Side-chain replacements in a minibinder against an ESAT-6-like protein

The target was an ESAT-6-like protein from Micrococcaceae.

Target sequence: MSIVQIDVEDLRAKSGAVEGSIGRLQAEVSTMEANLRQLQDTWRGQAAANFQGVLTEWRATQQRVEESLAGIRRAMDAAATQYQDAETANAAMFRF

Starting binder sequence: MSEEDARRFIEAIRRIKARAREALELVRDLADLDPEIRREYIEARRLVARDRRELRELVRRVS

Modelled complex:
């Protein structure tokens, strides 16, 4: 059986990179939402109402995307801790 | 809503999806190593790949 070795520090570095990407994504969402609020102040009629419905649906999906990405980062951090603990326990087991 | 406003909105959504894909690419190989990472990775990929017919229809009607 071949076991892929986990580099705990690489895993933690990648978790940080994912967090950075999440931050940039959230900044883009915030900018877009601010711009849309300015436009919504001037929109009227049925076209505006239809667009607000589409935006609401998109936002709900986008919120789930952000939650899943944060979940990935938390899972990566938990895995790094778990693998580090296993390495420590293995080293302690072979001490006499 | 003007054609330019709709175009800006769609372009912003595309940038947001691209950033999500960048994050997912960072973890693609790790998803095979840990069940919890894999579960979240699969869900995020599914959500990011979701194609919004309503948005495409809106852009087509404005164009």
């Amino acid at each position: 059986m071949s076991i892929v070795q986990i580099d705990v520090e690489d895993l933690r570095a990648k978790s940080g990179a994912v967090e950075g990407s999440i931050g940039r994504l959230q900044a883009e969402v915030s900018t877009m939402e601010a711009n849309l609020r300015q436009l919504q102040d001037t929109w009227r009629g049925q076209a505006a109402a239809n667009f607000q419905g589409v935006l609401t649906e998109w936002r709900a999906t986008q919120q789930r995307v952000e939650e899943s990405l944060a979940g990935i980062r938390r899972a990566m951090d938990a895995a790094a801790t778990q693998y580090q603990d296993a390495e420590t326990a293995n080293a302690a087991m072979f001490r006499f | 809503m003007s054609e330019e406003d709709a175009r800006r909105f769609i372009e912003a959504i595309r940038r947001i999806k691209a950033r999500a894909r960048e994050a997912l690419e960072l973890v693609r190989d790790l998803a095979d190593l840990d069940p919890e990472i894999r579960r979240e990775y699969i869900e995020a990929r599914r959500l990011v790949a979701r194609d919004r017919r309503e948005l495409r229809e809106l852009v087509r009607r404005v164009s």

All structures and binding outcomes described here came from computation, and none was measured.

1. The first mutant combined L33V in binder helix 1 with I37T and L47F in helix 2, and its predicted affinity was far lower than that of the starting design, the initial baseline. V33 lost the contacts L33 had made with target V4 and I6. T37 only grazed the target, whereas I37 had rested on target A75 and M76. F47 kept target R64 and V65 and added T61. Thinner hydrophobic packing at 33 and 37 may have been responsible, although the replacements were not separated.

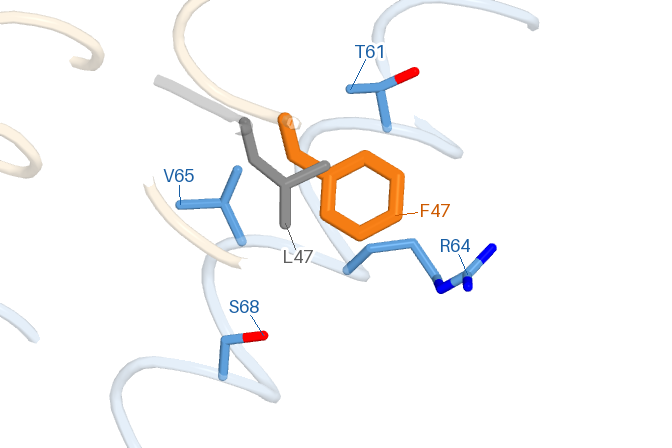
L47F beside target T61, R64, V65 and S68, with the old side chain in gray, the new one in orange and target residues in blue. Here and below, any dashes link polar atoms that lie close in one sampled model; only those that persist from model to model count as bonds in the text.

2. L26Y in helix 1, with E36R and L47A in helix 2, scored about level with the baseline. Y26 covered target A17 and V18 as leucine had. R36 reached target A79 and hydrogen-bonded to Q82, while the small A47 kept target V65 but lost R64. Salt bridges from binder R19 to target E28 and from binder E43 to target R64 disappeared. Gains and losses may have cancelled, and the baseline was kept.

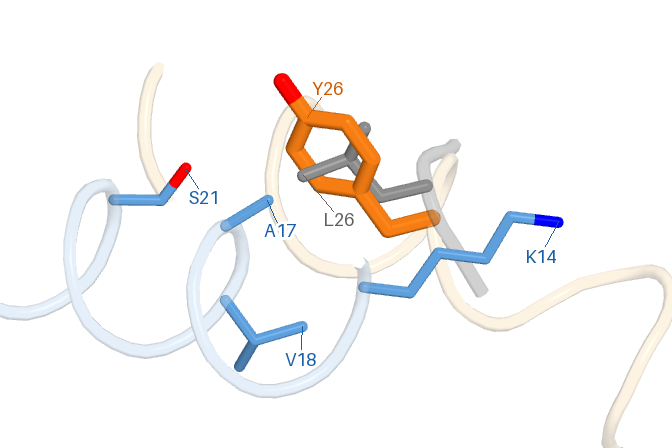
L26Y with target K14, A17, V18 and S21.

3. L26F alone left predicted binding essentially unchanged and was not adopted. The ring lay against target A17 and V18, the same partners as leucine, suggesting that this small nonpolar patch had little more to offer a larger side chain.

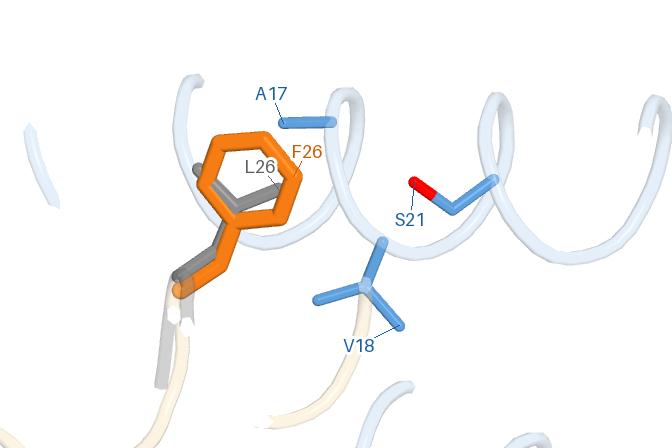
L26F with target A17, V18 and S21.

4. With I13V and L30Y in helix 1 and E54Q in helix 2, predicted binding was stronger. V13 still touched target W58. Y30 preserved the packing on target L11 and added a hydrogen bond to D10, which leucine cannot form. Binder E54 had sat near the like charge of target E57, and the neutral Q54 hydrogen-bonded to that residue instead. Either polar change could have helped, but neither was tested alone. All three replacements entered the baseline.

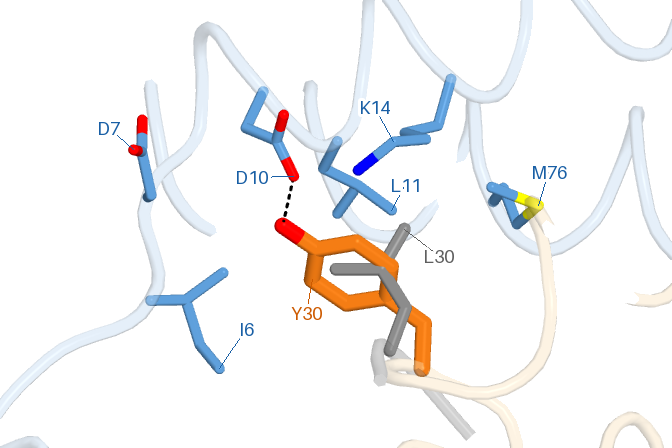
L30Y with target I6, D7, D10, L11, K14 and M76.

5. A mutant carrying F9R and R15S in helix 1 and I37F in helix 2 underperformed the baseline in silico. F9 had nestled among target M32, L36, F51 and L55, and R9 left that hydrophobic cluster for target L39 and a hydrogen bond to N35. S15 reduced the salt bridge with target E28 to a hydrogen bond, while F37 retained target A75 and M76. Losing the aromatic packing, the charge pair or both was a plausible cause. The baseline stood.

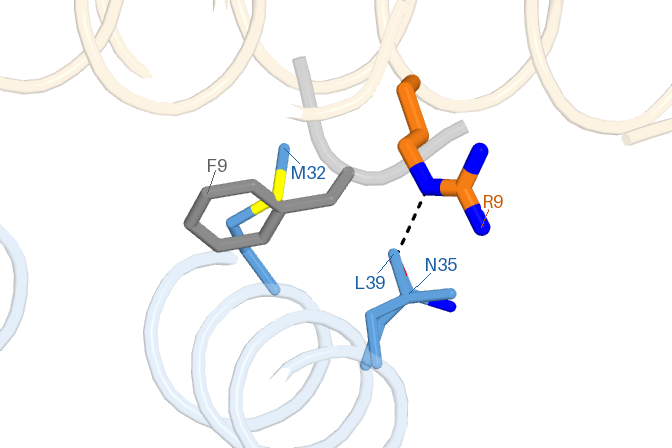
F9R with target M32, N35 and L39, with the old binder superimposed on the new pose.

6. V48L, in helix 2, made no appreciable difference to predicted affinity and was not kept. Both side chains rested on target V65, so the extra carbon found no new partner. The salt bridge between binder R19 and target E28 was lost without evident cost.

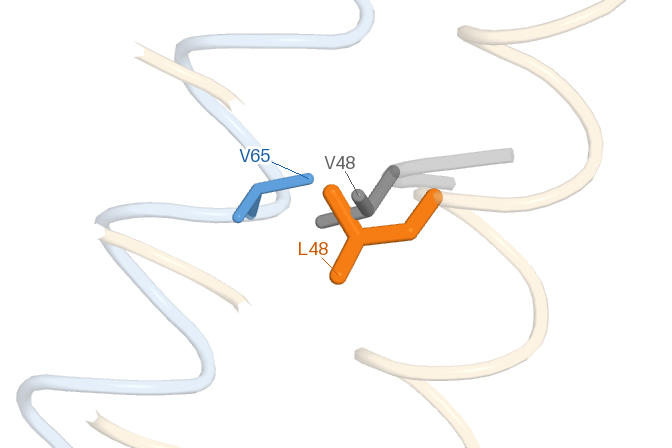
V48L with target V65.

7. Together, the helix 1 replacements I16M, V27K and Y30F were expected to reduce affinity sharply. M16 kept target L25, E28, V29 and W58 and added M32. K27 placed a charge against the hydrophobic target residues I72 and M76. F30 packed on target L11 and K14 but lacked the hydroxyl that had bonded to D10. Binder F9 also withdrew from target F51 and L55. The poorly matched lysine and the missing hydroxyl were both plausible liabilities, and the mutant was discarded.

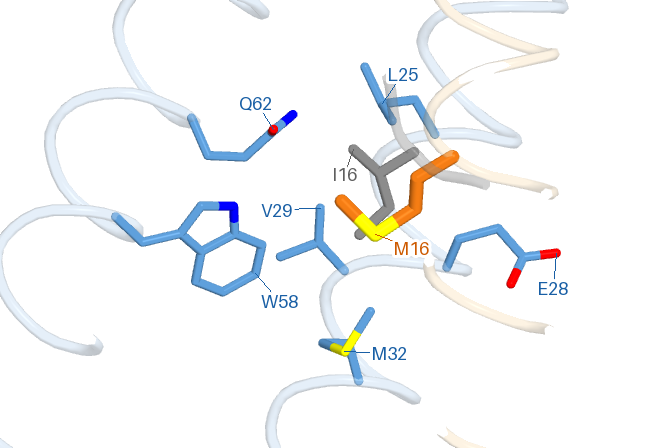
I16M with target L25, E28, V29, M32, W58 and Q62.

8. The helix 2 replacement E40D scored on a par with the baseline, which was retained. The shorter acid still lay against target S68 and I72 but no longer hydrogen-bonded to S68, so that bond appeared to contribute little.

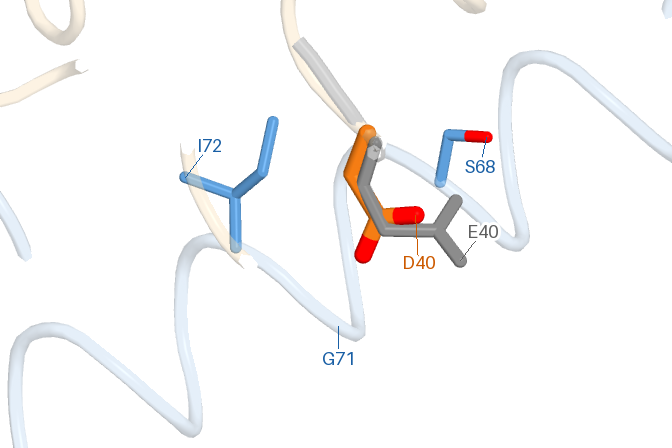
E40D with target S68, G71 and I72.

9. Predicted affinity held steady with I10V in helix 1. Neither side chain made lasting contact with the target, which probably explained the indifference. The baseline kept I10.

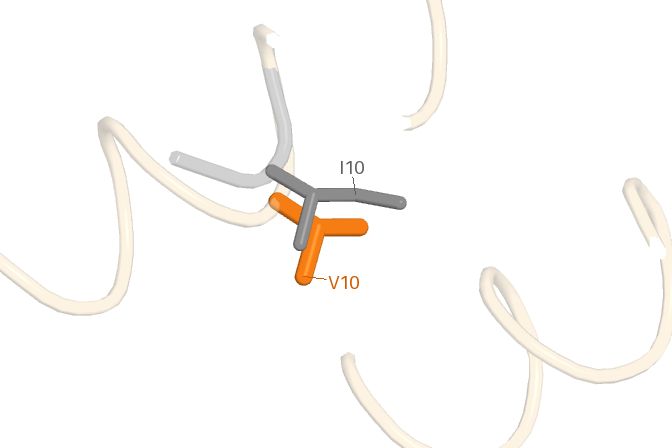
I10V, with no target residue near enough to be drawn.

10. A20Q, in helix 1, outperformed the baseline in silico. Alanine had only brushed target L25, V65 and L69. Glutamine was long enough to pack against L25 and hydrogen-bond to target Q62, apparently filling underused space with a side chain suited to both nonpolar and polar neighbors. Nearby, binder I16 gained target M32, although binder V13 lost target W58. The replacement was carried into the baseline.

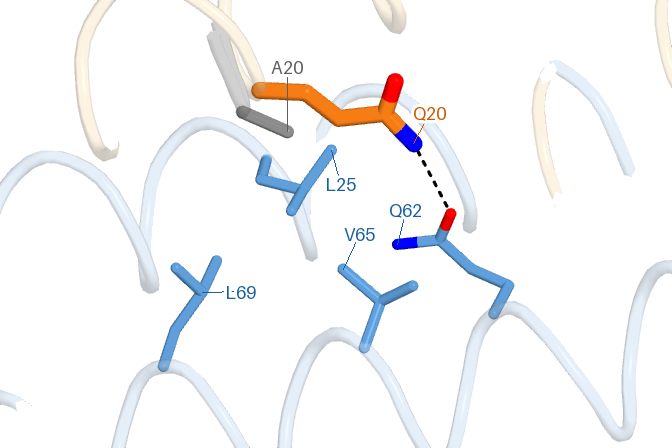
A20Q with target L25, Q62, V65 and L69.

11. Predicted binding was weaker with Q20D at the same position. Aspartate still hydrogen-bonded to target Q62 but packed on V65 instead of L25. The hydrogen bond alone therefore seemed insufficient, and glutamine's reach to L25, its neutrality or both probably mattered. Q20 stayed.

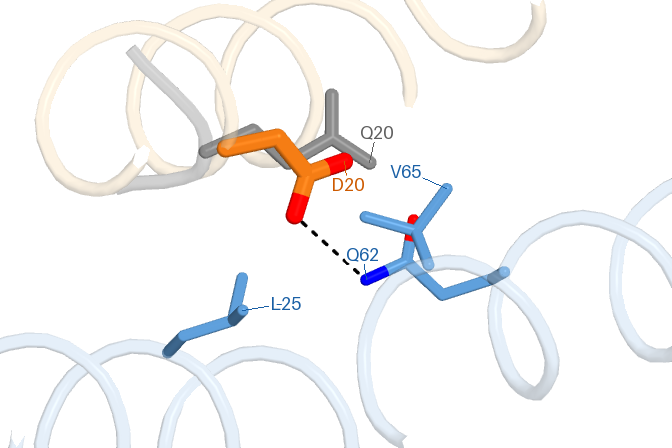
Q20D with target L25, Q62 and V65.

12. E22K and L26I in helix 1, combined with L55T in helix 2, neither raised nor lowered predicted affinity appreciably. Position 22 remained marginal to the interface, and I26 matched the contacts of leucine with target K14, A17 and V18. T55 still packed on target W58, perhaps through its methyl group. With the main contacts preserved, the baseline was unchanged.

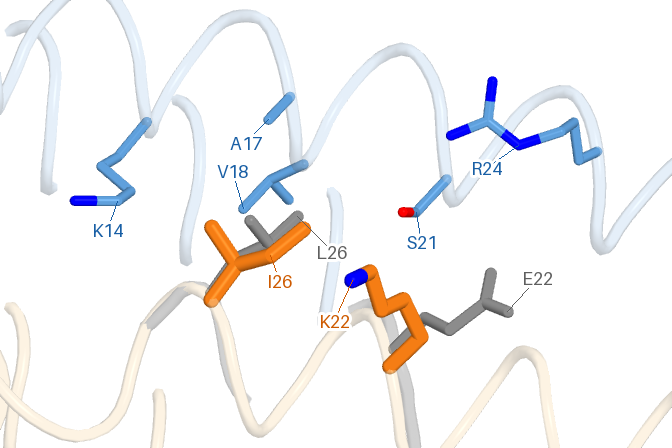
L26I and E22K with target K14, A17, V18, S21 and R24.

13. The single helix 2 replacement L55E scored far below the baseline and was dropped. Glutamate made no stable target contact, whereas leucine had packed on target W58. Since threonine had been tolerated in the preceding mutant, the likely problem was a charge beside the aromatic ring, together with the lost packing, rather than a strict need for leucine.

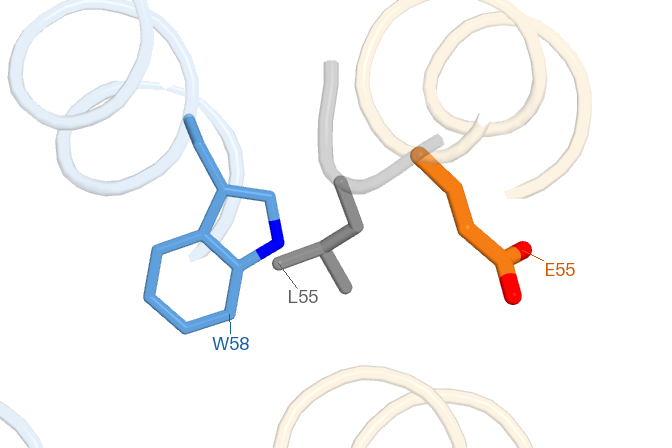
L55E with target W58.

14. For L24M and L33F in helix 1 with E40V in helix 2, predicted binding was comparable to the baseline. M24, like leucine, only skimmed target L69. F33 gave up target I6 for a slight touch on Y83, and V40 kept target I72 while losing G71. Neither the I6 contact nor the acid at 40 appeared essential. None of these replacements was retained.

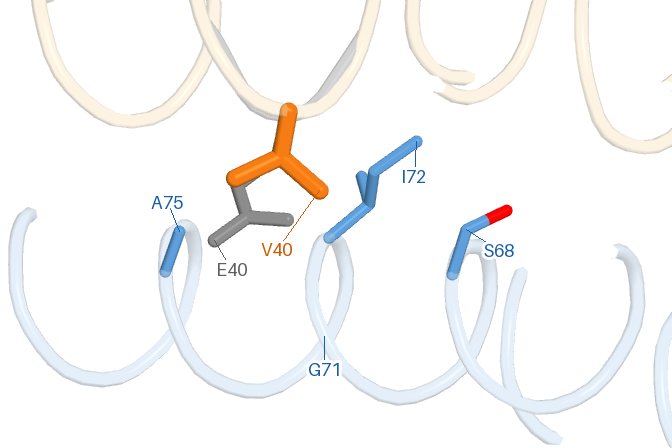
E40V with target S68, G71, I72 and A75.

15. A mutant with M1S at the N-terminus, R19D in helix 1 and R61M in helix 2 matched the baseline in silico and did not displace it. S1 lost target L39 and W43, while M61 kept target F51 and V54 and added N50. R19 had formed a salt bridge with target E28 while lying near the like charge of target R24. D19 reversed the arrangement, pairing with R24 and facing E28. With opposite target charges flanking this position, one compromise may simply have replaced another.

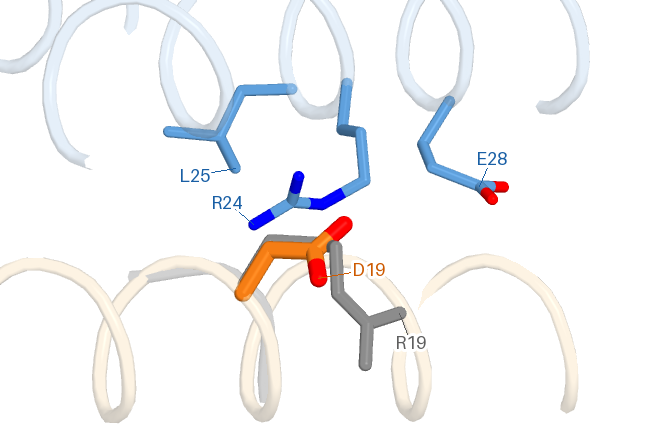
R19D with target R24, L25 and E28.

16. Predicted affinity was lower for F9M and A12I in helix 1 combined with L58W in helix 2. M9 kept target M32 and L36 and added N35 and L39, but lost F51. I12 extended beyond target M32 to T31 and N35. Binder L58 had fitted against target F51, V54, L55 and W58, whereas the new tryptophan packed only on target M32. Its ring may have been too large for the site, though the other replacements could have contributed. The baseline was kept.

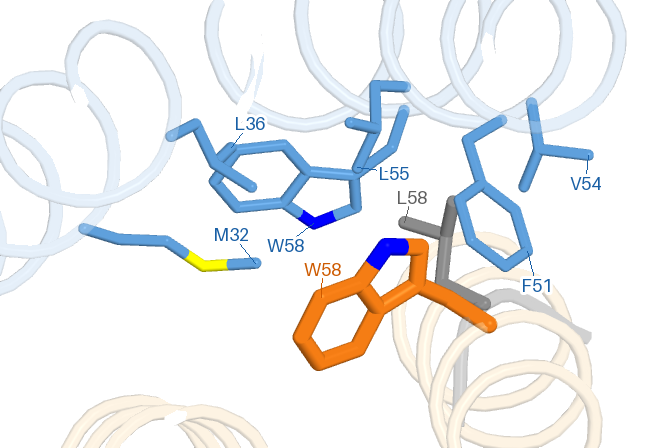
Binder L58W with target M32, L36, F51, V54, L55 and W58.

17. M1I, in the N-terminal loop, had no clear effect on predicted binding and was not adopted. Isoleucine covered target L39 and W43 as methionine had. Given the tolerance of serine in mutant 15, this terminal contact seemed to carry little weight.

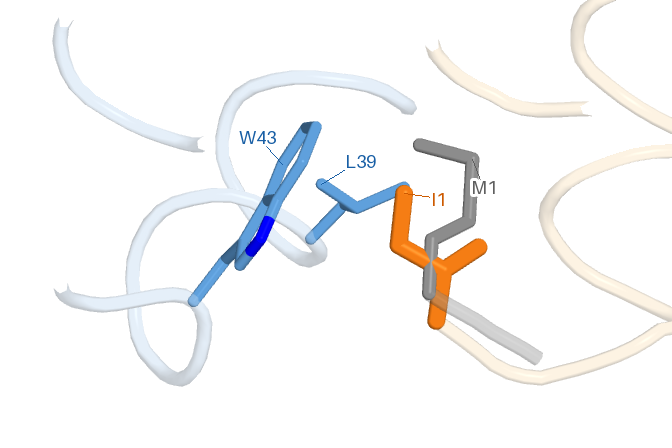
M1I with target L39 and W43.

18. The helix 2 combination E40W, E57L and L58E underperformed the baseline by a wide margin in silico and was set aside. W40 added target S68 to G71 and I72, while L57 lost target V54. Binder E58 retained only V54 of the target's hydrophobic cluster, and binder D51 lost its packing on target W58. An acid in place of the well-packed leucine was the most plausible cause, echoing L55E, but it was not isolated.

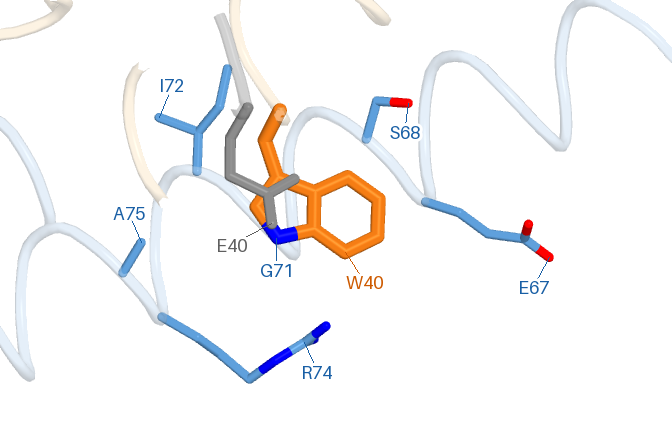
E40W with target E67, S68, G71, I72, R74 and A75.

19. R19D in helix 1, with D51Q and L58M in helix 2, was expected to reduce affinity. D19 again lay near the like charge of target E28, this time without a salt bridge to R24. Q51 kept target W58, hydrogen-bonding to its backbone, and exchanged V65 for T61 and Q62. M58 retained all the partners of leucine. Uncompensated repulsion at 19 may have contributed, but R19D had been tolerated in mutant 15, and the contacts did not settle the cause. The baseline was retained.

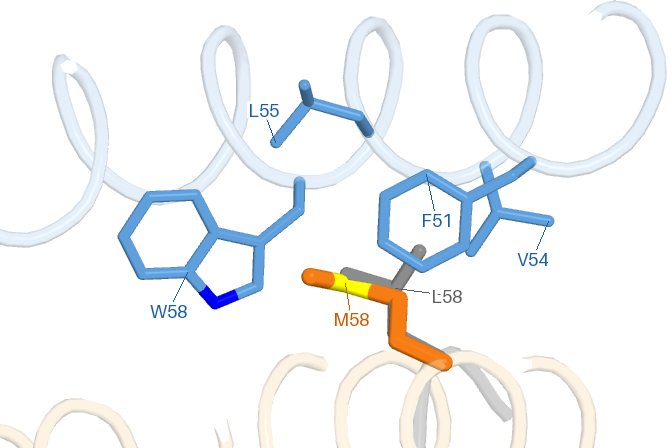
L58M with target F51, V54, L55 and W58.

The best design overall was mutant 10, which carried I13V, A20Q, L30Y and E54Q. Its modelled interface was confident, and its predicted binding was far stronger than that of the starting design.

Final binder sequence: MSEEDARRFIEAVRRIKARQREALELVRDYADLDPEIRREYIEARRLVARDRRQLRELVRRVS

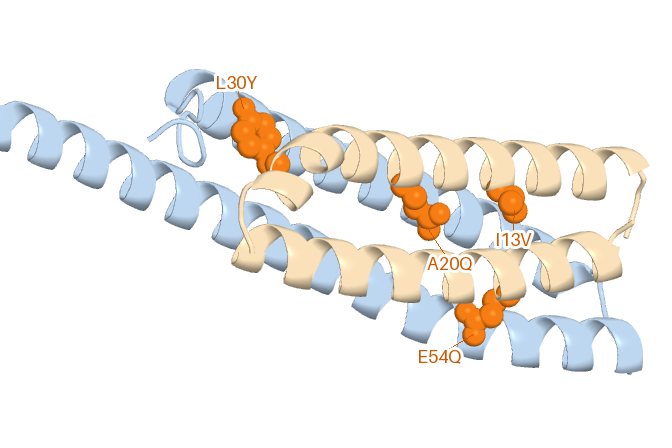
The final complex, with the target in pale blue, the binder in pale orange and side chains that differ from the start as orange spheres.

Overall, the predictions favored nonpolar packing along the target's helices, supplemented by well-placed neutral hydrogen-bonding groups. The target surface formed by M32, L36, F51, V54, L55 and W58 was best served by binder F9, I16, L58 and an uncharged residue at 55. Binder V27 and I37 covered target I72, A75 and M76. Every mutant altering 9, 16, 27, 37 or 58 scored lower, although always with accompanying replacements.

Among polar contacts, the clearest predicted preference was for glutamine at binder position 20, spanning target L25 and Q62. Tyrosine at 30, beside target D10 and L11, and glutamine in place of the acid at 54 were favored as part of a group, and R15 supplied a salt bridge to target E28. Binder positions 1, 10, 26, 40 and 48 accepted modest changes without predicted gain. The predictions argued most directly against glutamate at 55 and aspartate at 20 and, less directly, against charges at 9, 27 or 58 and a bulky ring at 58.